# Shaping an antibody interface on ribosomal protein uS17

The target is small ribosomal subunit protein uS17: MEARNLRKTRTGVVTSNKMEKTITVAVERKVKHPIYGKFVKKTTKFHAHDDKNECSIGDIVKIMETRPLSKTKRWRLVEVVEKVK

The starting binder is an antibody Fv: VH: EVQLQESGPSLVKPSQTLSLTCSVTGDSVTSRLWSWIRKFPGNKLEYMGYIFYDGDIEYHPSLKSRISITRDTSKNQYYLQLNSVTTEDTATYYCASSPGSVWGAGTTVTVSS VL: DIVLTQSPATLSVTPGDSVSLSCRASQSVDNFLHWYQQKSHESPRLLIKYISRSMSGIPSRFSGSGSGTDFTLSINSVETEDFGMYFCQQDGNSVFTFGGGTKLEIK

The two are predicted to dock like this:
Amino acid sequence: MEARNLRKTRTGVVTSNKMEKTITVAVERKVKHPIYGKFVKKTTKFHAHDDKNECSIGDIVKIMETRPLSKTKRWRLVEVVEKVK
Amino acid sequence: EVQLQESGPSLVKPSQTLSLTCSVTGDSVTSRLWSWIRKFPGNKLEYMGYIFYDGDIEYHPSLKSRISITRDTSKNQYYLQLNSVTTEDTATYYCASSPGSVWGAGTTVTVSS
Amino acid sequence: DIVLTQSPATLSVTPGDSVSLSCRASQSVDNFLHWYQQKSHESPRLLIKYISRSMSGIPSRFSGSGSGTDFTLSINSVETEDFGMYFCQQDGNSVFTFGGGTKLEIK
């Protein structure tokens, strides 16, 4: 069986929900600095589809890659993991 | 309250197509991620595939050549078709929502001549 | 596929015992690890999602821990209603997989 390209899944924090059916999700990860050996945080922001406009800024969400929905939107909301208080 | 109910044949002959229906009540098939999962006689679970609320579909790679998942929004149902079945496809088939938060009762399908 | 290996395959205990069930992933699944319970003649039931987040209505004696590739489901003071199968499941990528299960049975 040949391996297929797998769609990636990420957990992150919603930082914007101003656009119709679109959220911006900030995903942090820790990477080891190649020279200094300390872990540093790297943050990547993704645009994801939120079909019901259900997310609030601060929500922790799960997103998954999808086919391109626009030039910048290649992810979709899978689940709201935790609502902001 | 969201409820899921599987329906379809309990016996299918080898080489035929297995077709199952999941009837959804309490929510729309366009509102969640909807899955088909099966449990083999040895208590092993397999995630077969799922359909997103926007109609996009993911299949387990080992089944991709013979599986089809579809939905009918007017009936609030989604479906499984598994082609070219063998005795190894004998299992209890479940429909489920999201990453497993609501499950149907399951339907046992035997593949036998 | 990400392989989830659960151990032990069978765990025989007396009600009141505390137990730990292991799930190990063949590669990192980050926090995308979930625990299910399935009793005889019932559908699976999600107990814990994202390693340690208990679902509503799940008794406090169930807890999850771990990170990356090594995960544990703990049951403090097993009750008779807890006997059955326990599965871990990952969704760190689009191909979701289950572990082989641990059977918790009465000694």

The target site spans strand residues Lys8 to Thr11, Lys62, Met64 and much of Arg76 to Glu82, plus a loop carrying Leu6 and Arg7. It is largely basic, with nonpolar patches and an acidic edge.

Binder residues are marked VH or VL; unmarked residues are the target's. Numbering is sequential along each chain. Each mutant is built on and compared with the template, the best design so far. All structures and outcomes here reflect a computational prediction of the interface, not a laboratory measurement.

## The VH loops and their VL partners

Assume VH Phe52Gln + VH Tyr53Phe + VL Phe32Tyr are introduced. VH Phe52 rests on Met64 and Arg76, VH Tyr53 touches Asp51 and hydrogen-bonds to the Leu77 backbone, and VL Phe32 covers Thr9 to Thr11 and Lys62. Is binding predicted to drop?

Result: Yes, sharply. No reliable binding arrangement emerges. Losing nonpolar surface or the VH Tyr53 hydroxyl could matter, but the effects cannot be separated.

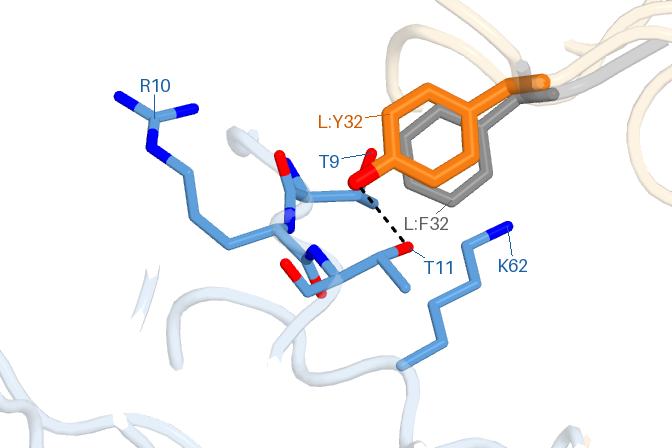
VL Phe32Tyr beside Thr9, Arg10, Thr11 and Lys62, with the old side chain gray, the new one orange and target residues blue. Only one of the repeated predictions is pictured each time, with dashes for its possible hydrogen bonds; the discussion ignores those that don't recur across predictions.

Is VH Phe52Ile worth making alone, replacing the ring against Met64 and Arg76?

Result: Probably, yes. A gain in binding is predicted, and this becomes the template. VH Ile52 keeps Arg76 but leaves Met64, and VH Tyr53 leaves Asp51. VH Asp54 now lies against Arg76 and VH Asp56 against Arg7, while the VH Ile57 backbone hydrogen-bonds to Arg7. A compact nonpolar residue may let this acidic loop, CDR-H2, settle against the arginines.

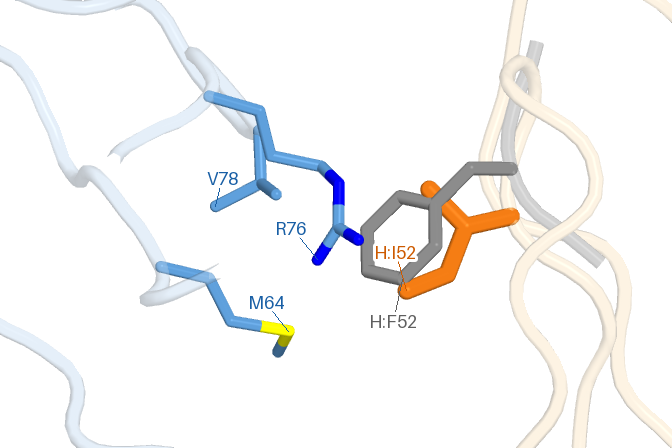
VH Phe52Ile beside Met64, Arg76 and Val78.

Does VH Ile57Pro + VL Tyr50Phe + VL Asn93Ser leave binding unchanged? VH Ile57 makes that bond to Arg7, VL Tyr50 hydrogen-bonds to Glu79 and touches Val81, and VL Asn93 meets Leu6.

Result: No, predicted binding falls steeply. The complex is too uncertain to read, though proline lacks a backbone NH and phenylalanine a hydroxyl, so hydrogen bonding may suffer.

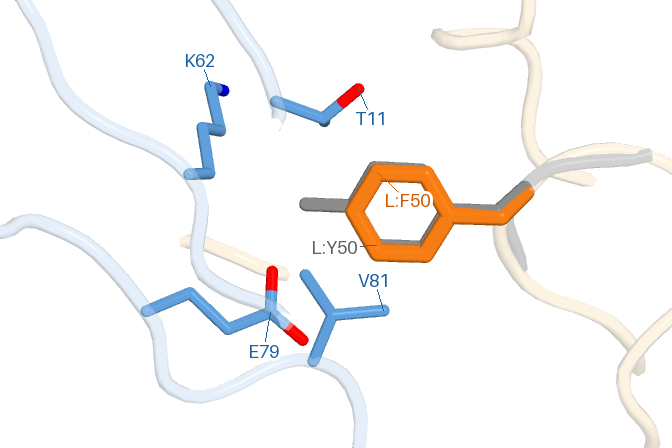
VL Tyr50Phe, overlaid on the template's pose, near Lys62, Glu79 and Val81.

What happens with VH Ser31Gln + VH Tyr50Glu + VH Asp56Asn? The first two positions graze Lys52 and Met64 respectively, while VH Asp56 forms salt bridges with Arg7 and Arg76.

Result: Binding is predicted to deteriorate badly, with no dependable placement. Neutral asparagine cannot keep those salt bridges, which is one plausible cause.

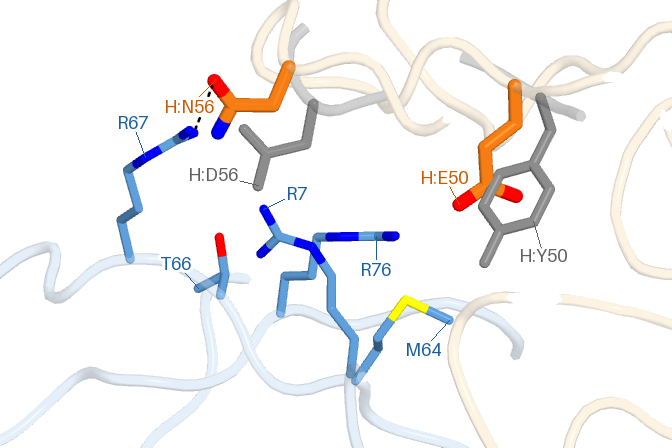
VH Asp56Asn and VH Tyr50Glu near Arg7, Met64 and Arg76.

## The VL face, from Glu79 to Leu6

Assume VL Tyr50Leu + VL Asp91His + VL Gly92Ser are introduced. VL Tyr50 bonds to Glu79, VL Asp91 pairs with Lys62, and the backbones of VL Asp91 and VL Gly92 bond to Thr9. Is binding predicted to drop?

Result: Yes, by a wide margin. No clear complex forms in the prediction. Removing both a hydroxyl and a negative charge may leave Glu79 and Lys62 poorly partnered.

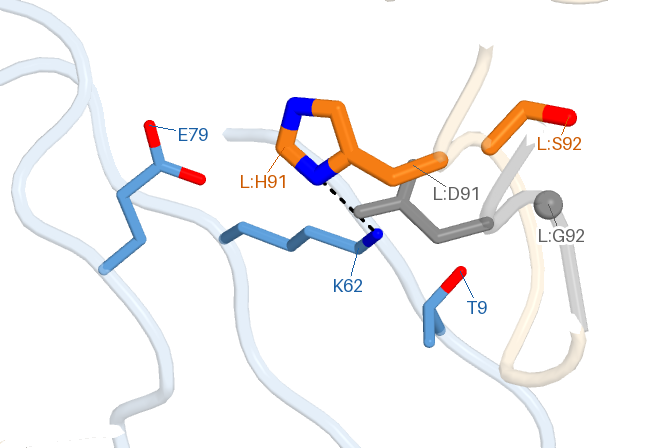
VL Asp91His and VL Gly92Ser near Thr9, Lys62 and Glu79.

The framework residue VL Lys49 forms a salt bridge with Glu79. Is VL Lys49Leu worth making?

Result: Probably not; binding is predicted to fall heavily, and the binder's position becomes uncertain. This lone change suggests that a positive charge facing Glu79 matters, even outside the binding loops.

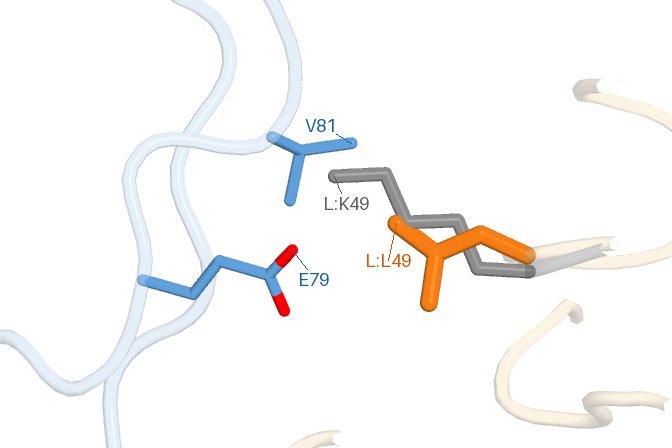
VL Lys49Leu, overlaid on the template's pose, near Glu79 and Val81.

VL Val95 sits against Leu6. Does VL Val95Pro leave binding unchanged?

Result: No, predicted binding goes down. Proline leaves Leu6 and only brushes Arg4, while Arg7 loses its packing with VH Asp56 and its bond to VH Ile57. The constrained backbone may fit the target's loop less well in this template.

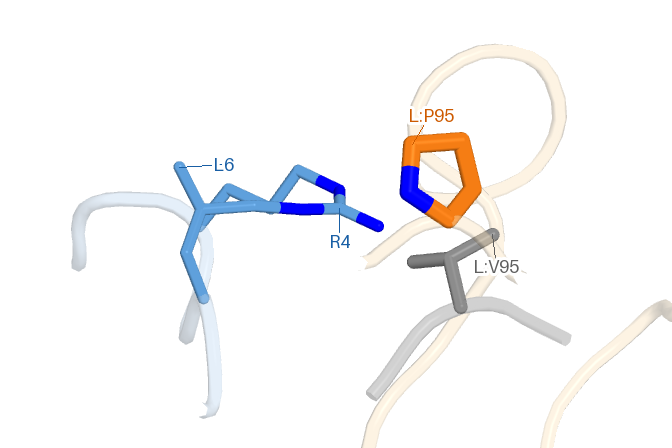
VL Val95Pro near Arg4 and Leu6.

What happens with VL Phe32Leu + VL Val95Pro, which alters both the ring over Thr9 to Thr11 and Lys62 and the valine against Leu6?

Result: Predicted binding stays about level, so the template is kept. VL Leu32 touches Thr9 and Thr11, and the proline now holds Leu6. Other contacts trade off: VL Tyr50 reaches Lys62, for example, while VL Gly92 loses its Thr9 bond. Since proline alone scores as a loss, leucine appears to compensate.

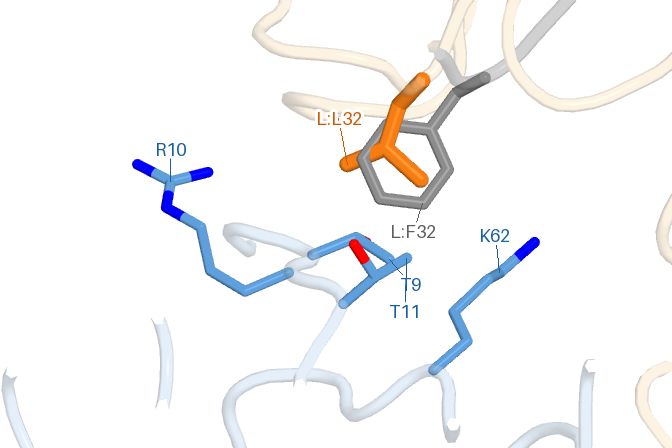
VL Phe32Leu beside Thr9, Arg10, Thr11 and Lys62.

## Around Met64 and the Arg7 to Thr11 stretch

Assume VH Ile52Arg + VH Pro99Trp + VL Phe96Met are introduced. VH Ile52 contacts Arg76, VH Pro99 contacts Glu79, and VL Phe96 skims Lys62 and Met64. Is binding predicted to drop?

Result: Yes, greatly, leaving no trustworthy structure. The new arginine could repel Arg76, and tryptophan could crowd Glu79.

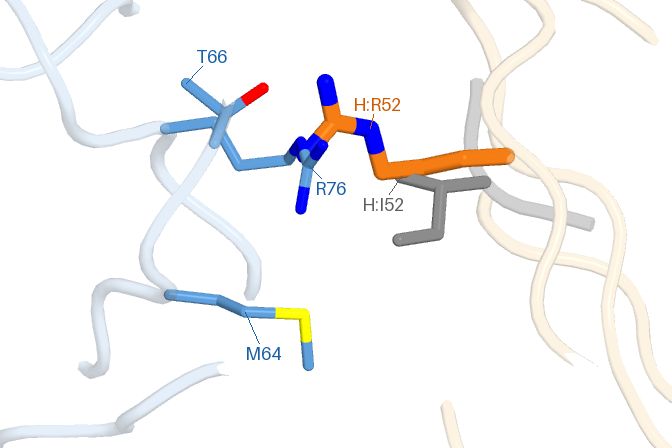
VH Ile52Arg, overlaid on the template's pose, near Met64, Thr66 and Arg76.

Is VL Asn31Asp + VL Gly92Met + VL Ser94Glu worthwhile? VL Asn31 lightly touches Thr11, VL Gly92 bonds to Thr9, and VL Ser94 hydrogen-bonds to the Arg7 backbone.

Result: Probably not; a large loss of binding is predicted. There are no reliable contacts to explain it, but adding acids near a basic surface evidently guarantees nothing.

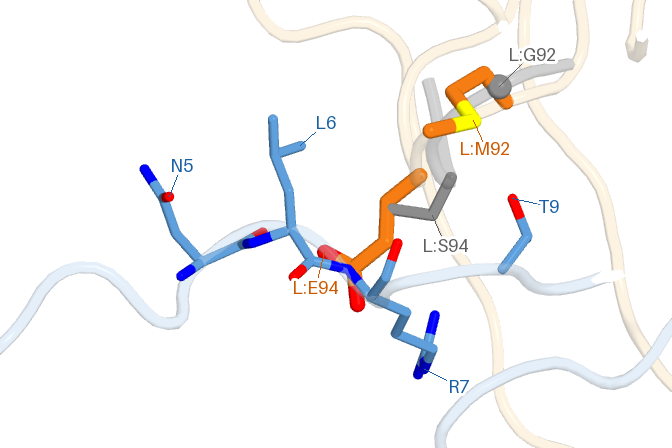
VL Ser94Glu and VL Gly92Met, overlaid on the template's pose, near Leu6, Arg7 and Thr9.

Does VH Ile52Tyr + VL Ser94Tyr leave binding unchanged? The old residues lie against Arg76 and Arg7 respectively.

Result: No, predicted binding is far weaker, and the arrangement is unresolved. Either position may lack room for a tyrosine.

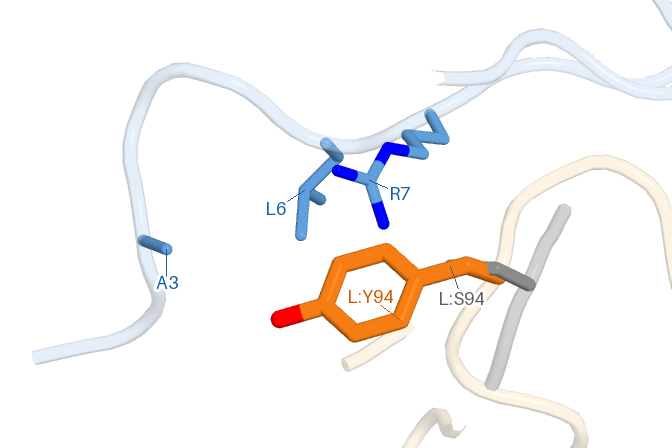
VL Ser94Tyr near Ala3, Leu6 and Arg7.

What happens with VH Tyr50Ile + VH Pro99Trp? VH Tyr50 just reaches Met64, and VH Pro99 rests on Glu79.

Result: Binding is expected to deteriorate severely, with no convincing fit. Both mutants containing VH Trp99 fare badly, hinting at crowding, though neither isolates it.

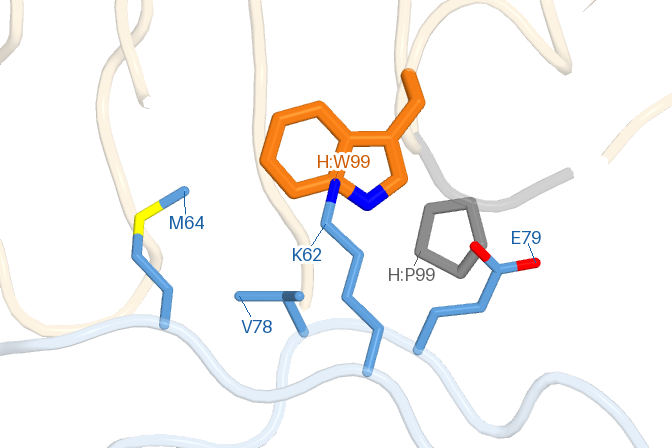
VH Pro99Trp, overlaid on the template's pose, near Lys62, Met64, Val78 and Glu79.

Assume VL Phe32Leu + VL Gly92Tyr are introduced. VL Phe32 still covers Thr9 to Thr11 and Lys62, and VL Gly92 offers a backbone bond to Thr9. Is binding predicted to drop?

Result: No, it is predicted to rise, and both changes enter the template. VL Tyr92 pairs backbones with Thr9 and both leans on and hydrogen-bonds to Arg10. VL Leu32 packs only against Thr9, and VL Tyr50 reaches Lys62, although Arg7 loses some VH contacts. The smaller leucine may make room for tyrosine, so the credit belongs to the pair.

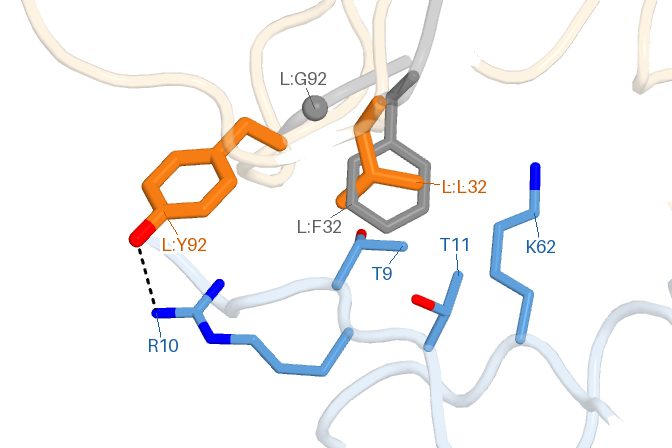
VL Phe32Leu and VL Gly92Tyr beside Thr9, Arg10, Thr11 and Lys62.

Is VH Ser31Arg + VH Tyr53Ile + VL Leu32Tyr worth making? VH Ser31 grazes Lys52, VH Tyr53 lies along Arg76 to Val78 and bonds to the Leu77 backbone, and VL Leu32 touches Thr9.

Result: Probably not; predicted binding falls sharply. The binder shifts, with VH Ile53 pairing backbones with Val78 and VL Tyr32 bonding to the Thr11 backbone. VH Arg31 lands near the like-charged Lys83, and VH Asp56 loses its Arg7 salt bridge. These electrostatic costs may outweigh the new bonds.

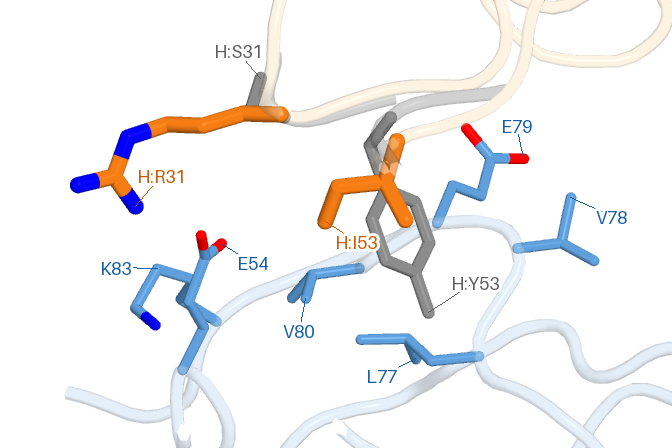
VH Tyr53Ile and VH Ser31Arg near Leu77, Val78, Glu79 and Lys83, with the template overlaid on the new pose.

Does VL Ser94Gly + VL Val95Pro + VL Phe96Trp leave binding unchanged? These CDR-L3 residues contact Arg7, Leu6 and Met64 respectively.

Result: No, predicted binding goes up, and this becomes the template. VL Gly94 keeps the backbone pairing with Arg7, VL Pro95 holds Leu6, and VL Trp96 covers Met64, now joined by VH Ile52. VH Glu58 trades its Arg7 salt bridge for a bond to that residue's backbone and contact with Leu6. Flexible glycine may accommodate the proline, but no single change can claim the gain.

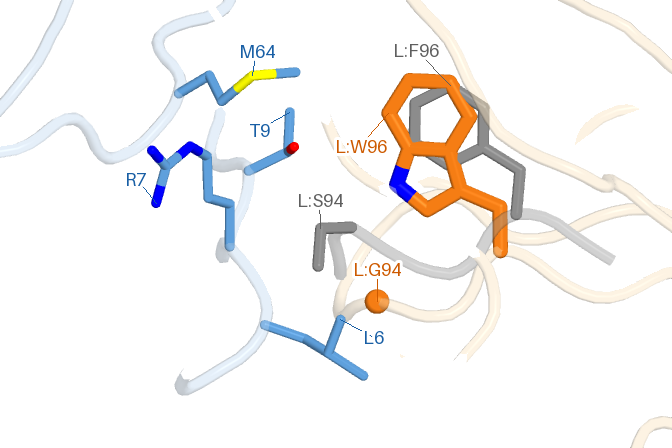
VL Ser94Gly and VL Phe96Trp near Leu6, Arg7, Thr9 and Met64.

## The whole interface

The best design carries VH Phe52Ile + VL Phe32Leu + VL Gly92Tyr + VL Ser94Gly + VL Val95Pro + VL Phe96Trp. It is predicted to bind far better than the start, with a confidently modelled interface.

Its sequence is: VH: EVQLQESGPSLVKPSQTLSLTCSVTGDSVTSRLWSWIRKFPGNKLEYMGYIIYDGDIEYHPSLKSRISITRDTSKNQYYLQLNSVTTEDTATYYCASSPGSVWGAGTTVTVSS VL: DIVLTQSPATLSVTPGDSVSLSCRASQSVDNLLHWYQQKSHESPRLLIKYISRSMSGIPSRFSGSGSGTDFTLSINSVETEDFGMYFCQQDYNGPWTFGGGTKLEIK

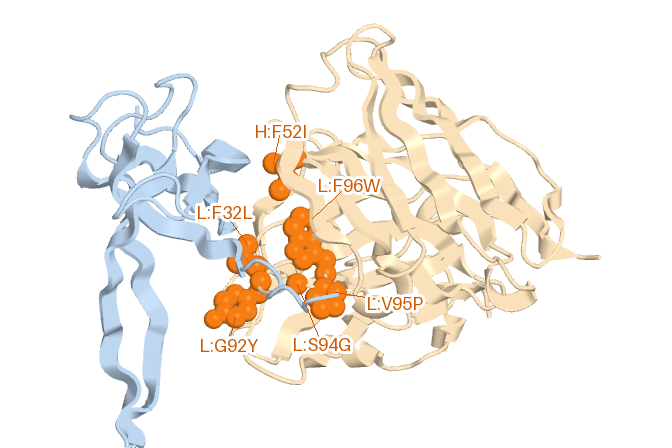
The final complex, with the target pale blue, the binder pale orange and side chains that differ from the start as orange spheres.

The predictions favor precisely placed charges: acids at VH 54 and VH 56 for Arg76 and Arg7, an acid at VL 91 for Lys62, and bases at VL 49 and VL 53 for Glu79 and Glu82. Of these, only VL Lys49 is tested alone. The best design also keeps the hydrogen-bonding tyrosines at VH 53 and VL 50.

Around Met64, they favor compact, nonpolar VH Ile52 alongside an aromatic residue at VL 96. Along Leu6 to Thr11, they favor backbone pairing with CDR-L3, VL Leu32 together with VL Tyr92, and a small residue at VL 94. VL Pro95 is tolerated only in combination with other changes.

They argue against removing those charge partners or placing new positive charges near Arg76 or Lys83. Bulky replacements at VH 52, VH 99 and VL 94 also look best avoided, though that evidence comes from mutants with several changes.